Side-chain substitutions in an antibody against a probable Fe(2+)-trafficking protein

The surface this antibody Fv covers is part helix and part loop, with aromatic and aliphatic side chains set among polar and charged ones. It belongs to the probable Fe(2+)-trafficking protein of Pseudoalteromonas translucida.

Target sequence: MARTVFCQKLQKEAEGLGFQLYPGEIGEKIFNNISKEAWAQWQHKQTMLINEKHLNMMDPEHRSFLEQQMVGFLFENKEVEIEGYKPPEK

Starting antibody: VH: QVQLVQSGAEVKKPGASVKVSCKAFGYTFTDYFLHWVRQAPGQGLEWVGWINPEDGVTNYAQKFQGRVTMTRDTSISTAYMELSRLRSDDTAVYYCARLLYLVRLYDIWGQGTMVTVSS VL: DIQMTQSPSSVSASVGDRVTIACRASESILNQLNWYQQRPGKAPQLLIYAARSLNSGVPSRFSGSGSGTDFTLTINSLQPEDFATYYCQQGSDERLTFGGGTKLEIK

In silico complex, binder last:
Amino acid sequence: MARTVFCQKLQKEAEGLGFQLYPGEIGEKIFNNISKEAWAQWQHKQTMLINEKHLNMMDPEHRSFLEQQMVGFLFENKEVEIEGYKPPEK
Amino acid sequence: QVQLVQSGAEVKKPGASVKVSCKAFGYTFTDYFLHWVRQAPGQGLEWVGWINPEDGVTNYAQKFQGRVTMTRDTSISTAYMELSRLRSDDTAVYYCARLLYLVRLYDIWGQGTMVTVSS
Amino acid sequence: DIQMTQSPSSVSASVGDRVTIACRASESILNQLNWYQQRPGKAPQLLIYAARSLNSGVPSRFSGSGSGTDFTLTINSLQPEDFATYYCQQGSDERLTFGGGTKLEIK
Repeated sequence: MARTVFCQKLQKEAEGLGFQLYPGEIGEKIFNNISKEAWAQWQHKQTMLINEKHLNMMDPEHRSFLEQQMVGFLFENKEVEIEGYKPPEK
Repeated sequence: QVQLVQSGAEVKKPGASVKVSCKAFGYTFTDYFLHWVRQAPGQGLEWVGWINPEDGVTNYAQKFQGRVTMTRDTSISTAYMELSRLRSDDTAVYYCARLLYLVRLYDIWGQGTMVTVSS
Repeated sequence: DIQMTQSPSSVSASVGDRVTIACRASESILNQLNWYQQRPGKAPQLLIYAARSLNSGVPSRFSGSGSGTDFTLTINSLQPEDFATYYCQQGSDERLTFGGGTKLEIK
């Protein structure tokens, strides 16, 4: 049976994930606040980042970078109007 | 030095239970989900379930629901899988594997535990 | 439930040959496809992740390609140590599923 969450990324009620995908506080936050639709959007972004930045996912620093991008995308709406330019943030 | 070390082979009769252990070394046990995957002789890999070691929450494949229990003891960085009401088609090598954060793959596998169920 | 169909189930080849193994997902998984190598009596080992990224220490004769639903593992110039069973695994679904495996045997 599908569950519904208020998706923080999309700002609407939408179908949520079936279970928590990652451990810890961030995993709980995603499960409770991010829809399947928004998660799919992140998966596309993650694919682009891995390819464009040539990320080695066996490198903890690269995984930390990708995690920061995930949090920014899902919860902080950190999208630049033109990819590759990012103004300073508070 | 990251590794998962499993308990030794078991021989059981039908109807019995088996409990396999998986001890983590070289990383923070509670930071990664641990999955259990089995492989019958000559067969492919079959997902059994996972445990979140931080809070003990589990998810099991439908096929094993009601027969499998996954637990952990965080004080010794050890996960357990118990399978009850064993039957001959439960004969398999049982692996624990660490799910790598973000890209969802198994980067570290235990050596496997052979469980043989025979009369 | 994303089902992974792997073909062929076995292949015979000689050292030096080029071998291609296919994996198909029942729905799009983007590039979230991993390949494992399993030698007899050993646990599987990660070979390729994200469809085409080689794990550390994997020889360049291995390559992965594909996206969406159709994926390929290619081994160029087979070596004796490459005779093993290969599994694909999708990482897109909330559950992780494996292909049925491809056994690569020496001819």

Every structure and every shift in binding described here comes from computation, with no measurement to confirm it. Antibody residues carry the label VH or VL, and unlabelled residues belong to the target. Numbering is sequential along each chain. Each design is built on and compared with the reference, the best design so far, which at first is the starting antibody.

VL p.Leu30Ile, in CDR-L1, ranks about the same and is not kept. The leucine rests against Gln43 and His44 on a target helix, while isoleucine reaches only His44. Contacts with Ile50 and Asn51 appear elsewhere and may offset the loss.

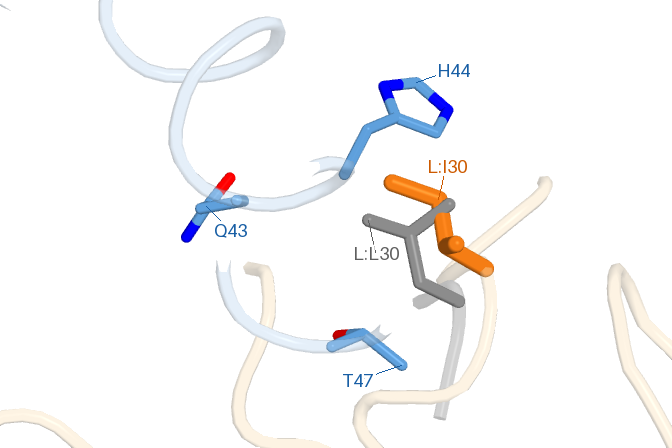
VL p.Leu30Ile beside Gln43, His44 and Thr47, with the old side chain in gray, the new one in orange and target residues in blue. Each close-up shows one of several predicted models, with close polar atoms joined by dashes; the description keeps to bonds found in a majority of the models.

With VL p.Asn31Val, computed binding goes down. Valine still lies against Thr47, but its side chain cannot make the asparagine's hydrogen bond. VH Phe33 also loses contact with Gln20 and Leu21, so the cost may not be purely local.

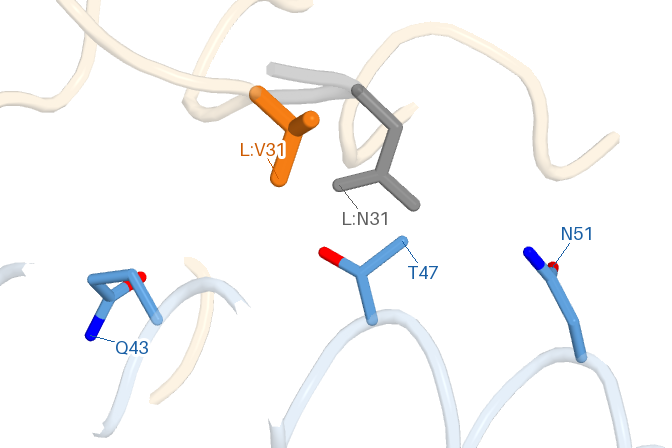
VL p.Asn31Val with Gln43, Thr47 and Asn51.

VH p.Leu100Asp + VL p.Gln32Met leaves the prediction about level, and the reference stays. In CDR-H3, aspartate trades the leucine's packing against Met58 and Arg63 for a salt bridge to Arg63. In CDR-L1, methionine gives up a hydrogen bond to Gln43 and only grazes that helix. Gains and losses may cancel.

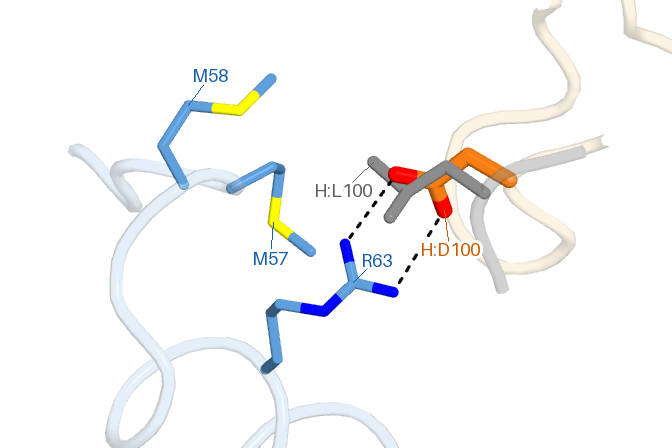
VH p.Leu100Asp near Met57, Met58 and Arg63.

VH p.Tyr101Pro + p.Leu102Phe is predicted to strengthen binding and becomes the reference. Proline keeps the tyrosine's contact with Tyr22 but drops its interactions with Glu67. Phenylalanine, like the leucine, sits among Tyr22, Arg63, Leu66 and Glu67, and it adds packing against Gln46 and Met57. The backbone hydrogen bond to Gln46 survives, though the one to Tyr22 goes. Plausibly the ring fills this pocket better while proline stiffens CDR-H3, but their contributions cannot be separated.

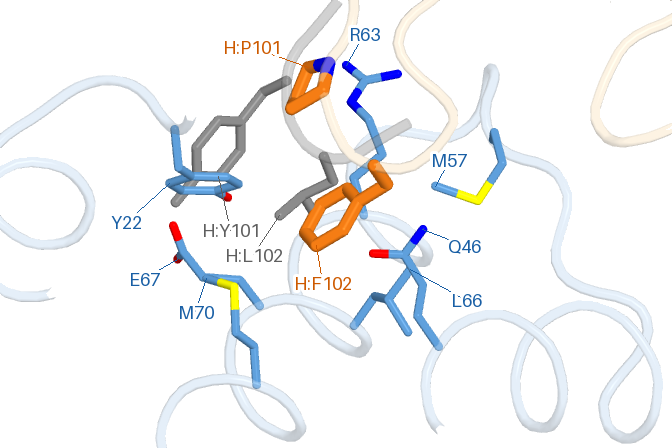
VH p.Tyr101Pro + p.Leu102Phe among Tyr22, Gln46, Met57, Arg63, Leu66 and Glu67.

VH p.Asn59Trp + p.Val103Arg + VL p.Asn31Gln ranks far worse. In the reference, VH Asn59 touches Phe19, VH Val103 skims Gln46, Ile50 and Met57, and VL Asn31 hydrogen-bonds to Thr47. Each replacement is larger, so crowding is conceivable, but the modelled complex is too uncertain to supply an explanation.

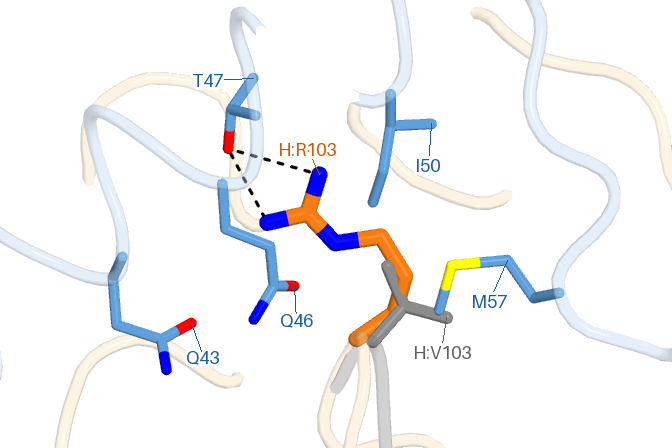
VH p.Val103Arg with Gln46, Thr47, Ile50 and Met57.

For VH p.Phe33Gln, in CDR-H1, the predicted effect is strongly negative. The phenylalanine lies along Gln20, Leu21 and Pro23, whereas glutamine finds no lasting partner. The antibody shifts, and VH Trp50 and VH Asn59 leave Phe19. This suggests that the ring helps seat the antibody on the target loop.

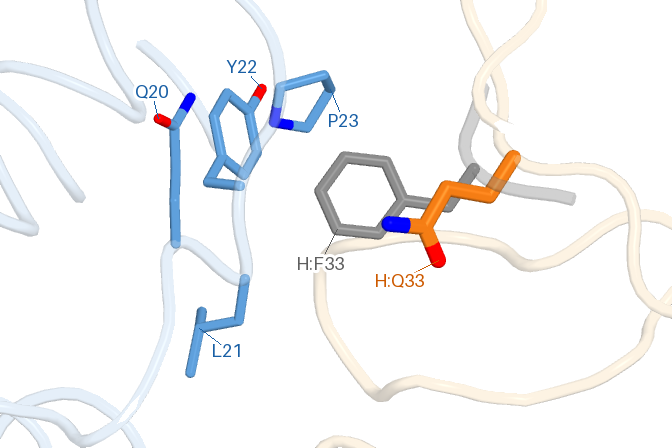
VH p.Phe33Gln beside Gln20, Leu21, Tyr22 and Pro23.

VH p.Pro101Tyr + p.Phe102Val + VL p.Glu94Gln comes out far behind in the prediction. The restored tyrosine meets Leu21, Tyr22 and Pro23, and the CDR-L3 glutamine moves a hydrogen bond from the backbone of Gly18 to that of Phe19. Valine loses the phenylalanine's reach to Tyr22, Met57 and Arg63. An underfilled pocket is a reasonable suspect, though no substitution is tested alone.

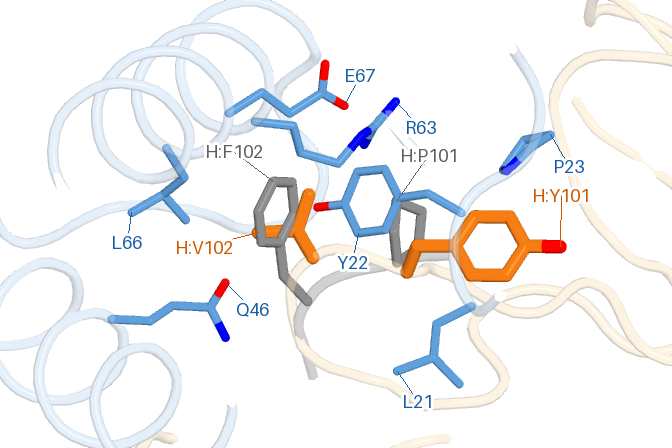
VH p.Pro101Tyr + p.Phe102Val with Leu21, Tyr22, Pro23, Gln46, Leu66 and Glu67.

VL p.Leu30Asn is predicted to weaken binding. The leucine's contacts with Gln43 and His44 vanish, and asparagine forms no stable replacement. Since isoleucine is tolerated, the position seems to prefer a hydrophobic side chain, even though its partners are polar.

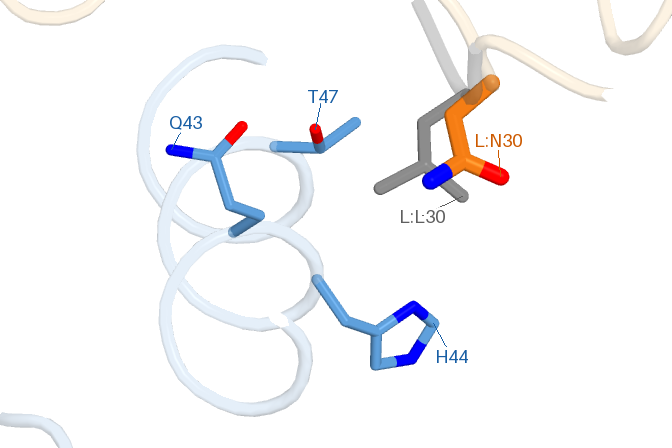
VL p.Leu30Asn near Gln43, His44 and Thr47.

VL p.Tyr49Trp + p.Ala50Ile + p.Glu94Leu probably ranks worse and is set aside. At framework position 49, tryptophan spreads onto Ile50 but lacks the tyrosine's hydrogen bonds to Asn56 and the Met57 backbone. The CDR-L2 isoleucine loses even the alanine's faint touch on Ile50. Leucine retains Leu21 but forfeits the glutamate's contacts with Gly18 and Phe19. Added hydrophobic bulk apparently does not repay the lost hydrogen bonds.

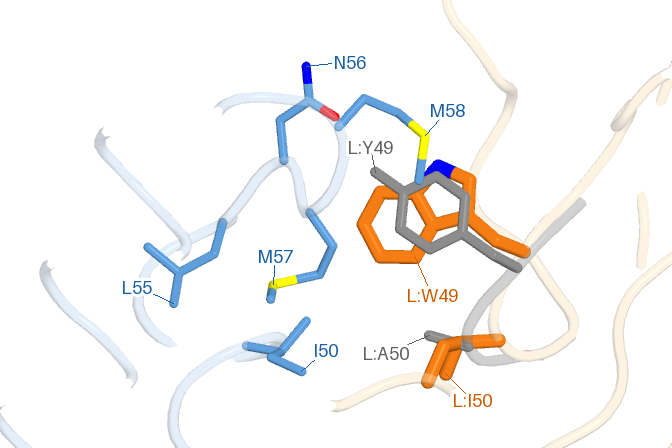
VL p.Tyr49Trp + p.Ala50Ile beside Ile50, Asn56, Met57 and Met58.

With VL p.Gln32Met alone, computed binding goes up, and this design becomes the reference. The glutamine's hydrogen bond to Gln43 gives way to methionine packing against the same residue. Meanwhile the VL Ser92 backbone bonds to Gln43, and VL Glu94 gains a salt bridge to Lys36. The earlier level result involves the same methionine with a different CDR-H3, so its value seems to depend on context.

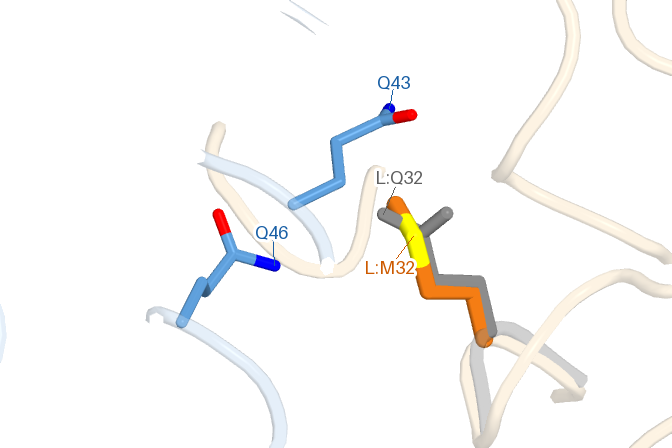
VL p.Gln32Met with Gln43 and Gln46.

VH p.Trp50Gln + p.Phe102Leu + p.Arg104Phe is predicted to weaken binding greatly. The CDR-H2 glutamine still meets Phe19, but without the tryptophan's broad aromatic face. Leucine regains the backbone hydrogen bond to Tyr22 while losing the packing that the reference has against Trp42, Gln46 and Glu67. Where arginine only brushes Leu21, the new phenylalanine engages Leu21, Tyr22 and Trp39. That gain may be outweighed by the aromatic rings removed.

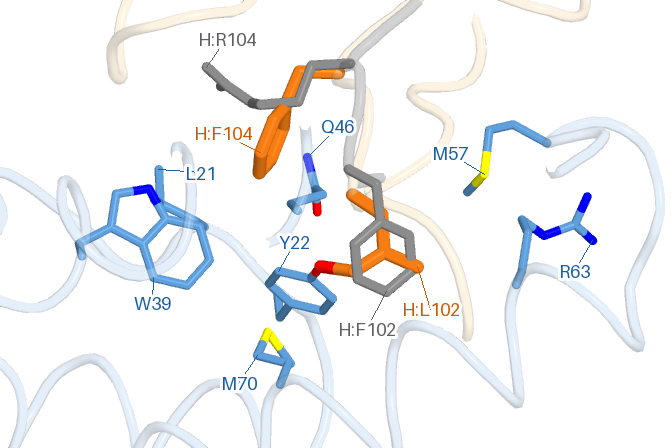
VH p.Phe102Leu + p.Arg104Phe among Leu21, Tyr22, Trp39, Gln46, Met57 and Arg63.

Computed binding goes down sharply with VH p.Phe33Trp + VL p.Tyr49Val + p.Asn55Ile. Tryptophan keeps the phenylalanine's partners and adds Phe19. Valine reaches only Ile50, abandoning the tyrosine's hold on Asn56, Met57 and Met58, and isoleucine loses the asparagine's marginal contact with Met58. The antibody sits differently, perhaps because that hold is gone.

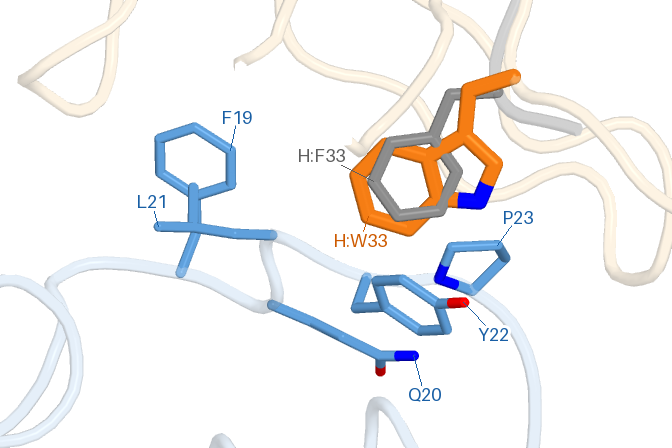
VH p.Phe33Trp along the target loop from Phe19 to Pro23.

VH p.Asp55His + VL p.Leu30Asn ranks worse. The CDR-H2 histidine removes a negative charge near Glu28 and hydrogen-bonds to Gln20, which looks favorable. However, asparagine again loosens the contact with Gln43 and His44. Given its result alone, it may be masking any benefit from the histidine.

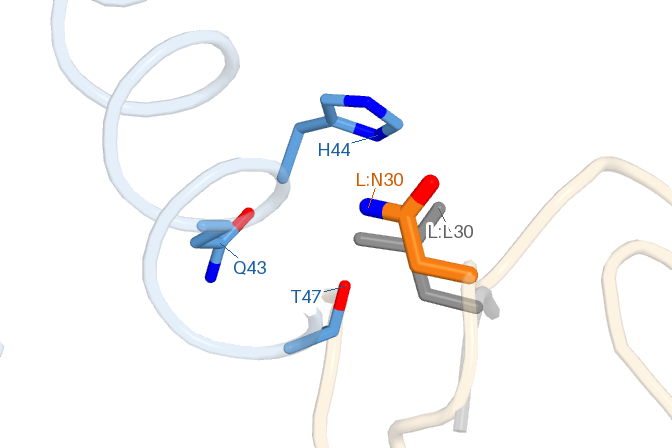
VL p.Leu30Asn alongside Gln43, His44 and Thr47.

The predicted effect of VH p.Val103Tyr + p.Leu105Tyr + VL p.Tyr49Leu is large and negative. VH Tyr103 replaces the valine's glancing contacts with hydrogen bonds to Gln46 and Thr47, and VH Tyr105 swaps packing against Met58 for a bond to the Met57 backbone. VL Leu49 touches only Met57 and loses the tyrosine's hydrogen bonds. The antibody moves and VH Trp50 leaves Phe19, so the new bonds may come at the expense of overall fit.

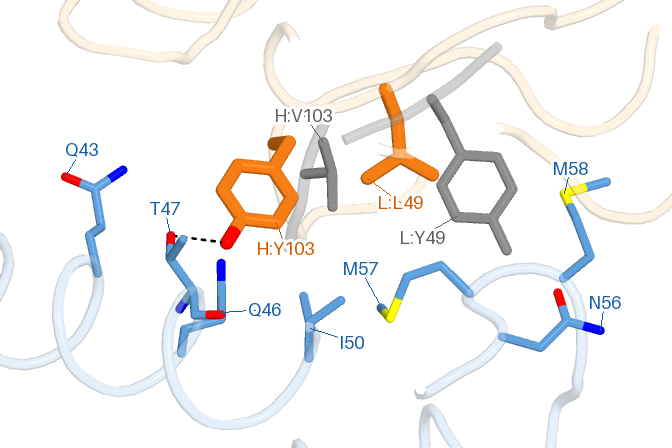
VH p.Val103Tyr + VL p.Tyr49Leu with Gln46, Thr47, Ile50, Asn56 and Met57.

VH p.Asp31Ser + VL p.Asn31Gly + p.Ser92Phe comes out ahead in the prediction and becomes the reference. The CDR-H1 serine, like the aspartate, stays on the fringe of Pro23. Glycine surrenders the hydrogen bond and most contact with Thr47. In CDR-L3, phenylalanine exchanges a backbone bond to Gln43 for packing against Ala40 and Gln43. Covering that helix face may supply the gain, and glycine may allow an adjustment that valine does not, but neither effect is isolated.

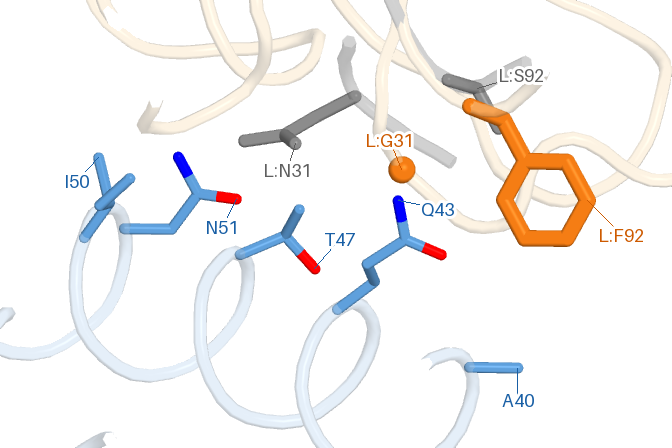
VL p.Asn31Gly + p.Ser92Phe near Ala40, Gln43, Thr47 and Asn51.

This design is the best overall and ranks far better than the start, with a confidently modelled interface. It carries VH p.Asp31Ser + p.Tyr101Pro + p.Leu102Phe and VL p.Asn31Gly + p.Gln32Met + p.Ser92Phe.

Final antibody: VH: QVQLVQSGAEVKKPGASVKVSCKAFGYTFTSYFLHWVRQAPGQGLEWVGWINPEDGVTNYAQKFQGRVTMTRDTSISTAYMELSRLRSDDTAVYYCARLLPFVRLYDIWGQGTMVTVSS VL: DIQMTQSPSSVSASVGDRVTIACRASESILGMLNWYQQRPGKAPQLLIYAARSLNSGVPSRFSGSGSGTDFTLTINSLQPEDFATYYCQQGFDERLTFGGGTKLEIK

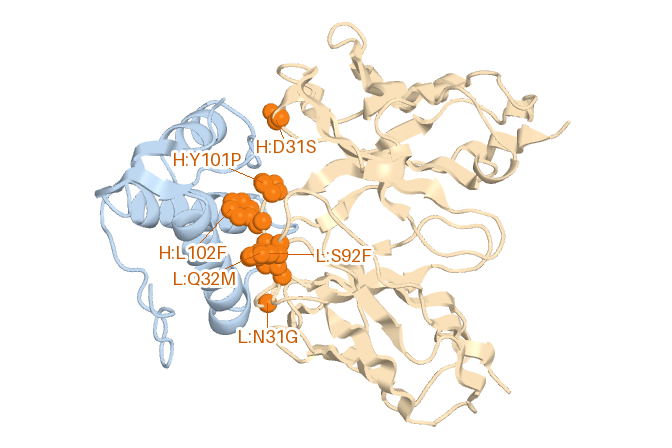
The whole final complex, with the target in pale blue, the antibody in pale orange and side chains that differ from the start as orange spheres.

For this target, the predictions favor phenylalanine at VH 102, in the pocket lined by Tyr22, Gln46, Arg63, Leu66 and Glu67, paired with proline at VH 101. Along the loop from Gly18 to Pro23, they favor keeping VH Phe33 and, on less direct evidence, aromatic VH Trp50 and hydrogen-bonding VL Glu94. The helix face of Ala40, Gln43 and His44 suits hydrophobic partners: leucine or isoleucine at VL 30, methionine at VL 32 and, in the combination tested, phenylalanine at VL 92. Near Met57, VL Tyr49 offers both a ring and a hydroxyl, and no design replacing it comes out ahead, though each also carries other substitutions.

The predictions argue against polar amides at VH 33 and VL 30 and against valine at VL 31. More tentatively, they disfavor smaller side chains at VH 102 and bulky ones at VH 103. New hydrogen bonds or salt bridges are not enough in themselves, and are best sought where the existing packing and the antibody's seating can be preserved.